Reading a minibinder's interface with a ribonuclease P protein

The target is the ribonuclease P protein component of an Actinomycetota bacterium: MIGRLQRRSDFTRLTEEGTYVRFGGLWCRMIADSHLEQPQVGYAIGRSFGGAVQRNRMRRRLRVLLHTHADQLRPGLYLVGAQTSLLTASPADLGRAVDGLLHGITKHYE

The starting binder has 63 residues: EEEILELIRKRFNELKESGNDEELFQYLSAVAQIAKKGSDDLSELVKELEDEFYKEHGIELED

Folding the sequences together gives this model.
Amino acid sequence: MIGRLQRRSDFTRLTEEGTYVRFGGLWCRMIADSHLEQPQVGYAIGRSFGGAVQRNRMRRRLRVLLHTHADQLRPGLYLVGAQTSLLTASPADLGRAVDGLLHGITKHYE
Amino acid sequence: EEEILELIRKRFNELKESGNDEELFQYLSAVAQIAKKGSDDLSELVKELEDEFYKEHGIELED
């Protein structure tokens, strides 16, 4: 189960102390925190991705892919963003980028 | 001191206009880490810039 990053204090924690992971045009700022019930994820998709429709589409694509692999994420805070090169990524290319990002994230748990 | 704060705001705006969201966040994060080490004026600026970053990226935050 994945929740939404919503608390201002949680975002401030991410900006001040989080760890970066990068793969394939995706980036993530993260803090693992076992006191949370589930992963809390925010999607940093800005105006460089185009209009609201295009931005919402990218957020949905990333959300679906992360929910598919939710069991790989430990409770914590996660801000996920994408370089604009991914705007036209095929489903397969985006899926590989997410897989690589998750591999990098799970290495930090160990 | 005010001149330094204005330079930081100017750089944040330049990065925002360039559309490179990763670099913008990395800059904001670097400034926030410096502010945590002891500047009240910089900490207030960081709060303003964090709010702007959220708004620009469609992230709805709750207190």

The site on the target takes in a helix bearing Arg8, Phe11, Thr15 and Glu16, strands bearing Tyr20, Trp27, Arg29, Ala44 and Leu79, and the stretch from Ile45 to Ser48. All structures and outcomes here are computed predictions, untested by experiment. Each step makes substitutions in the parent, meaning the best binder so far.

Q: Step 1. The starting binder has no reliable placement on the target, so its Ser29, in helix 2, has no known partners. Would S29N strengthen predicted binding?

A: No, it would weaken it. The variant cannot be placed either, so contacts offer no explanation.

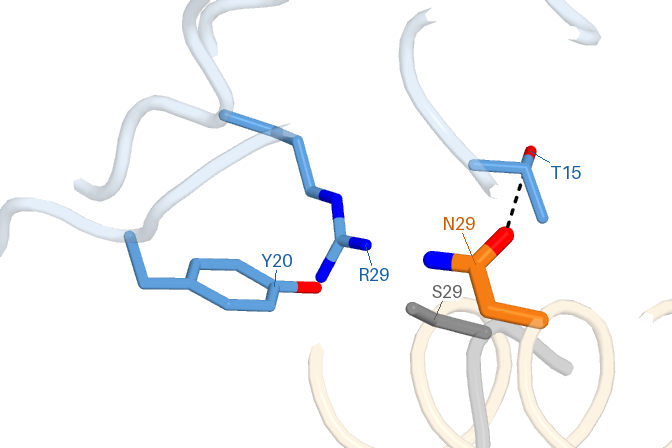
S29N near target Thr15, Tyr20 and Arg29, with the old side chain gray, the new one orange and target residues blue. In every panel, a dashed line is a polar contact in that particular model; the description keeps to bonds found in a majority of the models.

Q: Step 2. Do F25M in helix 2, H57N in helix 3 and L61V in the tail loop make this unplaced binder stick better?

A: Yes, predicted binding improves, and this becomes the parent. A defined complex appears. Binder Met25 lies against target Thr15, Trp27 and Arg29, and Val61 against target Arg8 and Phe11. Binder Asn57 rests on target Ala44 and Gly46 and hydrogen bonds with Ile45, Gly46 and Arg59. Flexible methionine and compact, polar asparagine may fit better than the rings they replace, but no substitution can be credited alone.

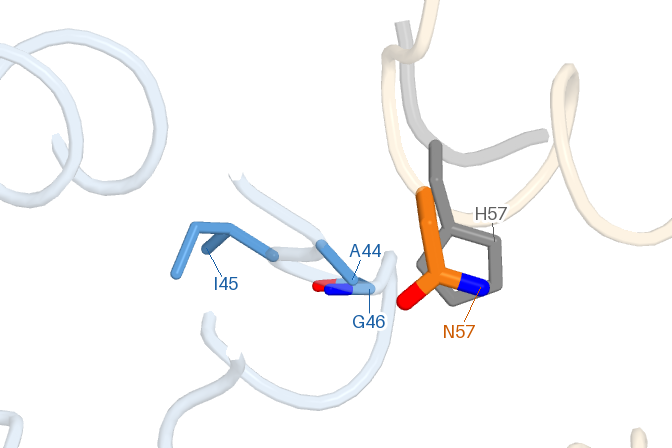
H57N with target Ala44, Ile45 and Gly46.

Q: Step 3. Binder Glu56, in helix 3, holds target Arg47 through a salt bridge and a backbone hydrogen bond. Does E56K strengthen binding?

A: No, predicted binding stays about the same, and the parent stands. Lys56 only grazes target Gly46, Arg47 and Ser48. The salt bridge seems dispensable, perhaps offset by a new hydrogen bond from binder Asp21 to target Ser48.

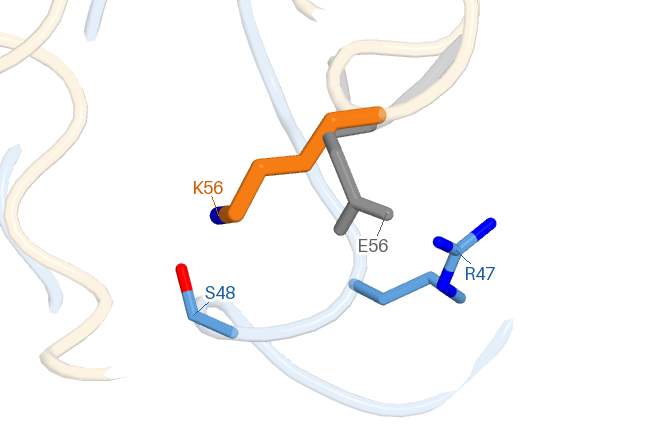
E56K with target Arg47 and Ser48.

Q: Step 4. Binder Ser29 hydrogen bonds to target Arg29 and the Thr15 backbone. Phe53, in helix 3, brushes target Trp27, Ala44 and Leu79, while tail residue Ile59 contacts target Phe11 and Ala44. Does binding rise after S29V, F53L and I59V?

A: No, it is predicted to fall, and the binder loses its clear placement. Valine lacks serine's hydroxyl and the other substitutions shrink nonpolar side chains, so several causes are plausible.

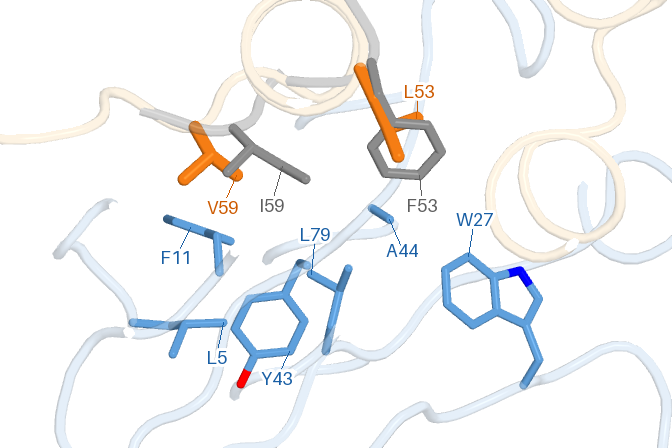
I59V and F53L among target Leu5, Phe11, Trp27, Tyr43, Ala44 and Leu79.

Q: Step 5. Binder Gln33, in helix 2, skims target Thr15, Glu16 and Arg29, and the terminal Asp63 pairs with target Arg8. How does Q33N with D63W stack up against the parent?

A: Behind it in the prediction, with no trustworthy complex. Tryptophan cannot form the salt bridge, though asparagine's shorter reach could also matter.

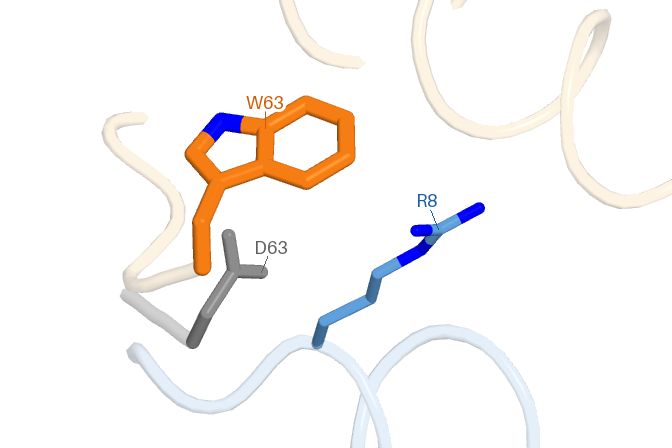
D63W beside target Arg8.

Q: Step 6. Binder Glu22, in helix 2, pairs with target Arg22, leans on Trp27 and hydrogen bonds to Gln83. Binder Ala32 lightly meets target Thr15 and Glu16, as Gly58 does target Ile45 and Arg59. Would E22D, A32G and G58R strengthen binding?

A: No, predicted binding would weaken, and the placement becomes uncertain. Glycine may loosen helix 2, or the new arginine may repel target Arg59. The effects cannot be separated.

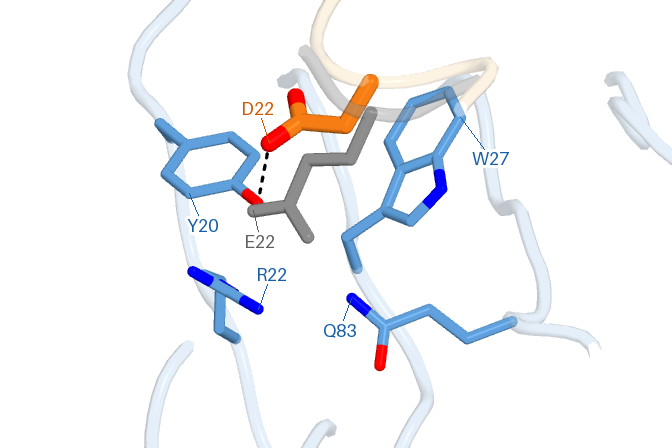
E22D with target Tyr20, Arg22, Trp27 and Gln83.

Q: Step 7. Binder Glu22 bridges to target Arg22, and Lys36, farther along helix 2, to target Glu17. Do E22I and K36R make the binder stick better?

A: No, predicted binding stays roughly where it was, and neither is kept. Ile22 nestles against target Tyr20, Arg22 and Trp27, while Arg36 pairs with target Glu16 and Glu17. These contacts may make up for the lost bridge.

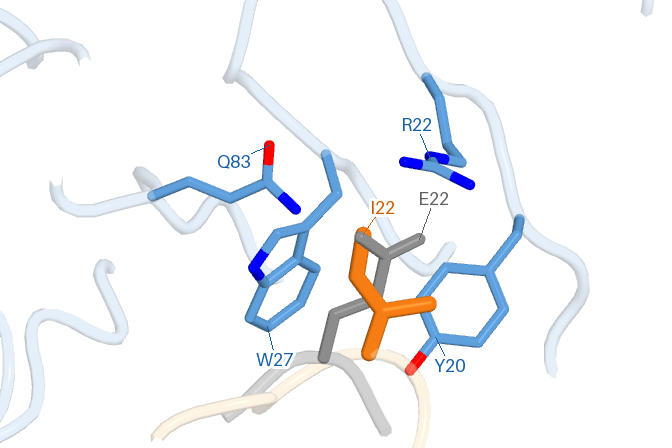
E22I with target Tyr20, Arg22, Trp27 and Gln83.

Q: Step 8. The backbone of binder Gly19, in a loop, hydrogen bonds to target Ser48. Binder Asp51, in helix 3, and Asp63 both pair with target Arg8. Do G19T, D51E and D63W strengthen binding?

A: No, predicted binding gets far weaker, with no dependable placement. Threonine may strain the turn, and the other substitutions may disturb the pairing with Arg8. D63W has now appeared in two setbacks, but never alone.

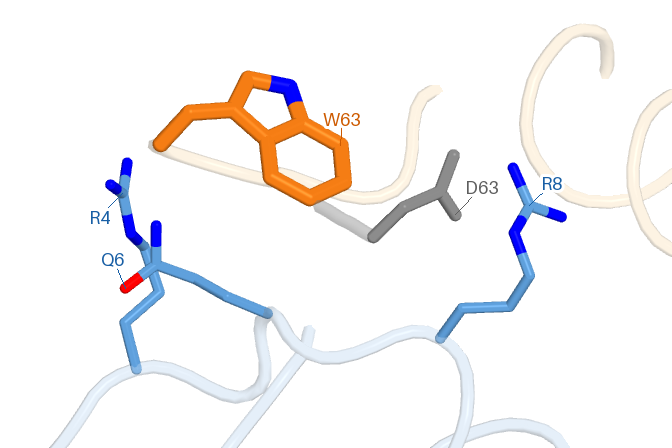
D63W near target Arg4, Gln6 and Arg8, with the variant laid onto the earlier design's pose.

Q: Step 9. Binder Ser29 bonds to target Thr15 and Arg29, and Asn57 to the backbone of target Ile45 and Gly46. Does binding rise after S29T and N57D?

A: No, it falls in the prediction, and the complex is unresolved. Threonine's extra methyl may crowd the site, and aspartate cannot donate a side-chain hydrogen bond as asparagine can.

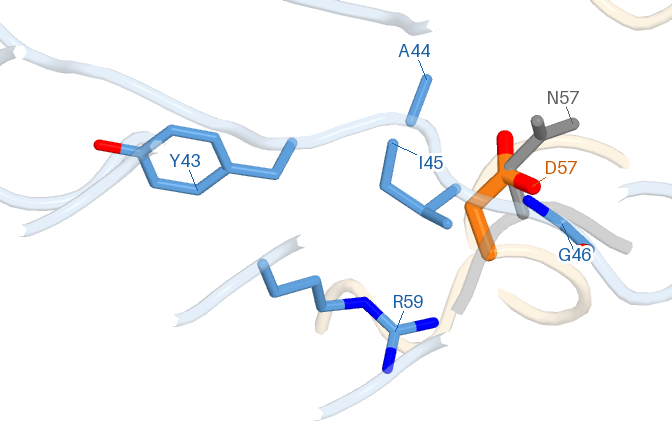
N57D with target Tyr43, Ala44, Ile45, Gly46 and Arg59.

Q: Step 10. Now that binder Ser29 has defined partners in target Thr15 and Arg29, how does S29N alone stack up against the parent?

A: Behind it, as modelled, and without a credible placement. Asparagine can hydrogen bond too, so size or geometry probably matters. That reading also fits the valine and threonine variants.

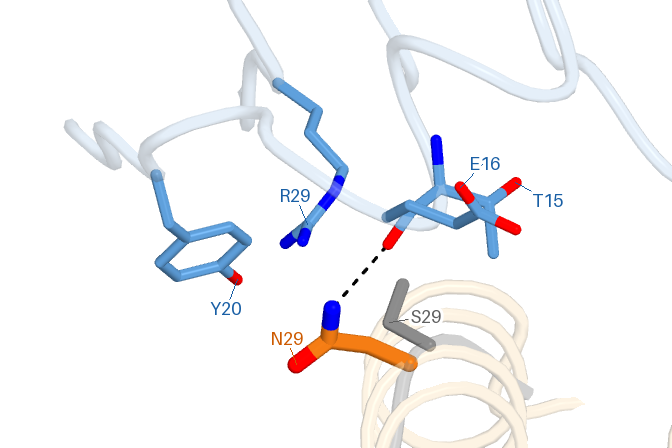
S29N with target Thr15, Glu16, Tyr20 and Arg29.

Q: Step 11. Binder Glu22 still contacts target Arg22, Trp27 and Gln83. Would E22P strengthen binding?

A: No, predicted binding would stay about the same, so the parent stands. Pro22 sits against target Tyr20 and Trp27. Proline is often tolerated near a helix's start, and, as with isoleucine, contact with the rings seems able to replace the charge.

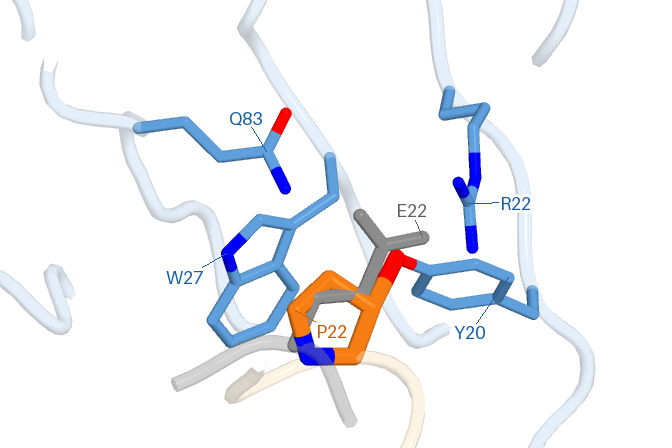
E22P with target Tyr20, Arg22, Trp27 and Gln83.

Q: Step 12. In helix 2, binder Asp21 makes only glancing contact with target Trp27, Gly46 and Ser48, as does Gln33 with target Thr15, Glu16 and Arg29. Do D21S and Q33R make the binder stick better?

A: Yes, predicted binding improves greatly, giving a new parent. Arg33 lies along target Glu16 and hydrogen bonds to the backbone of Glu16 and Gly18, despite the like charge of target Arg29 nearby. Ser21 just brushes target Trp27 and Ala44. Elsewhere, binder Leu28 meets target Thr15, and binder Glu60 pairs with target Arg4. Arginine's reach is an appealing explanation, but removing aspartate's charge may also help.

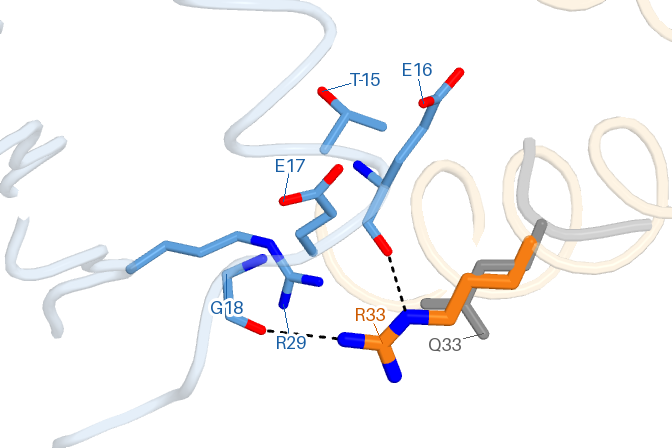
Q33R with target Thr15, Glu16, Glu17, Gly18 and Arg29.

Q: Step 13. Binder Tyr54, in helix 3, rests against target Phe11. Does Y54L strengthen binding?

A: Yes, by a large predicted margin, and it is carried forward. Leu54 touches the same ring. Binder Gly19 gains backbone hydrogen bonds with target Arg47 and Ser48, and Ser21 settles onto target Ala44, while binder Ile59 slips off Phe11 and Ala44. The smaller, wholly nonpolar leucine may let the binder seat better.

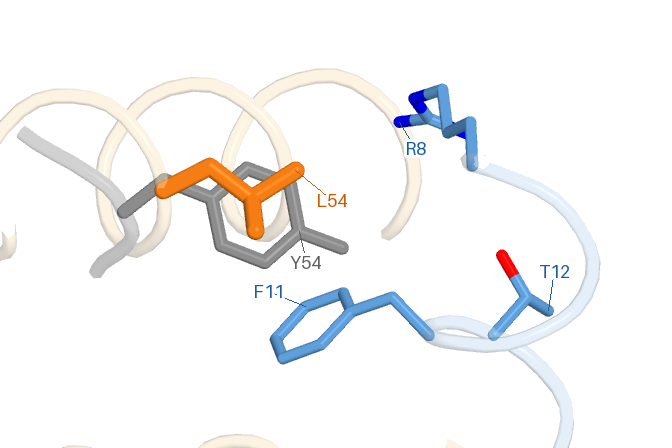
Y54L with target Arg8, Phe11 and Thr12.

Q: Step 14. Binder Glu17, in helix 1, grazes target Arg47, and loop residue Asn20 grazes target Ser48. Tail residue Glu62 makes backbone hydrogen bonds with target Gln6 and Arg8. Does binding rise after E17I, N20E and E62W?

A: No, the prediction stays flat, and none is kept. Ile17 finds no steady partner, while Glu20 reaches target Gln83 and hydrogen bonds to Thr84. Trp62 keeps the backbone bonds, which need no particular side chain. Binder Gly19 loses its backbone pairing, perhaps cancelling any gain.

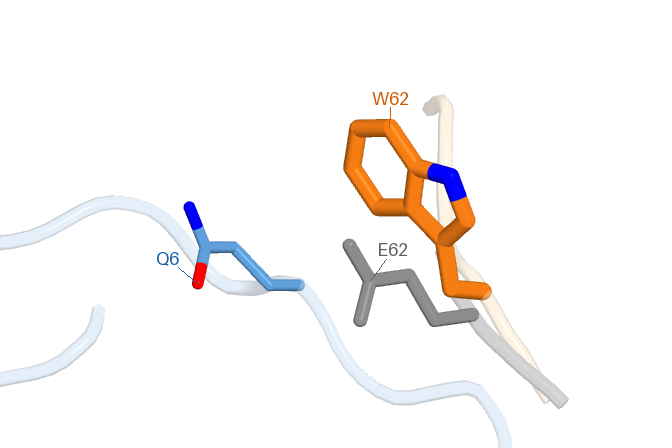
E62W beside target Gln6.

Q: Step 15. Binder Ile59 now only skims target Tyr43 and Leu79. How does I59V stack up against the parent?

A: Roughly level in the prediction, so isoleucine stays. Val59 contacts target Ala44 and Leu79, and backbone pairing shifts from binder Gly19 to Glu56 and Asn57. This hints that S29V or F53L caused the drop in step 4, although the parent differed then.

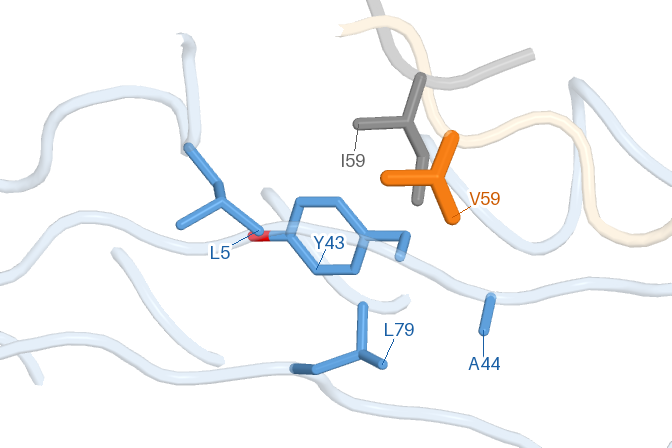
I59V with target Leu5, Tyr43, Ala44 and Leu79.

Q: Step 16. Binder Arg33 bonds to the backbone of target Glu16 and Gly18, and Asn57 to that of target Ile45. Binder Val61 lies along target Gln6, Arg7 and Arg8. Would R33Q, N57Y and V61A strengthen binding?

A: No, predicted binding would weaken. Gln33 still touches Glu16 but lacks arginine's hydrogen bonds. Tyr57 covers target Ala44 to Gly46 and gains a backbone bond to Arg59, but loses the bond to Ile45. Ala61 retains only Arg8. Any of these losses could contribute.

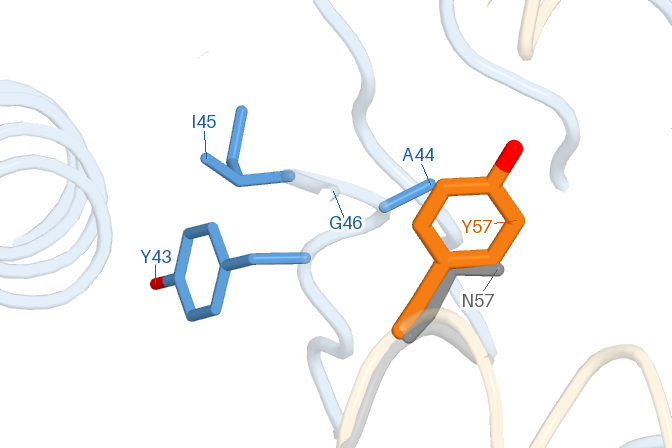
N57Y with target Tyr43, Ala44, Ile45 and Gly46.

The best design comes from step 13 and carries D21S, F25M, Q33R, Y54L, H57N and L61V. It has a confidently modelled interface and is predicted to bind far better than the start.

Its sequence is: EEEILELIRKRFNELKESGNSEELMQYLSAVARIAKKGSDDLSELVKELEDEFLKENGIEVED

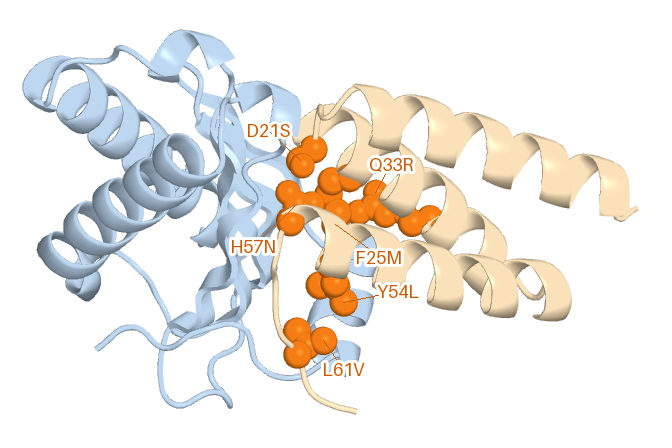
The final complex, with the target pale blue, the binder pale orange and side chains that differ from the start as orange spheres.

For this target, the predictions favor nonpolar cover over its Phe11, Trp27, Ala44 and Leu79, supplied by binder Met25, Leu28, Phe53 and Leu54. The clearest single preferences are leucine over tyrosine at binder position 54, and a small serine at 29, between target Thr15 and Arg29.

Around that patch, the favored design reaches the target's backbone through binder Arg33, Asn57, Gly19 and Glu62, and lays Val61 along target Gln6 to Arg8. Binder Glu50 and Asp51 pair with target Arg8, and Lys36 with target Glu16 and Glu17. The case for Ser21, Met25, Arg33, Asn57 and Val61 rests on grouped substitutions.

Binder positions 22, 56, 59 and 62 tolerate some change, and the salt bridges at 22 and 56 appear optional. The predictions argue against enlarging Ser29 and, less certainly, against replacing Gly19 or Asn57, shortening Arg33 or Val61, or putting tryptophan at 63.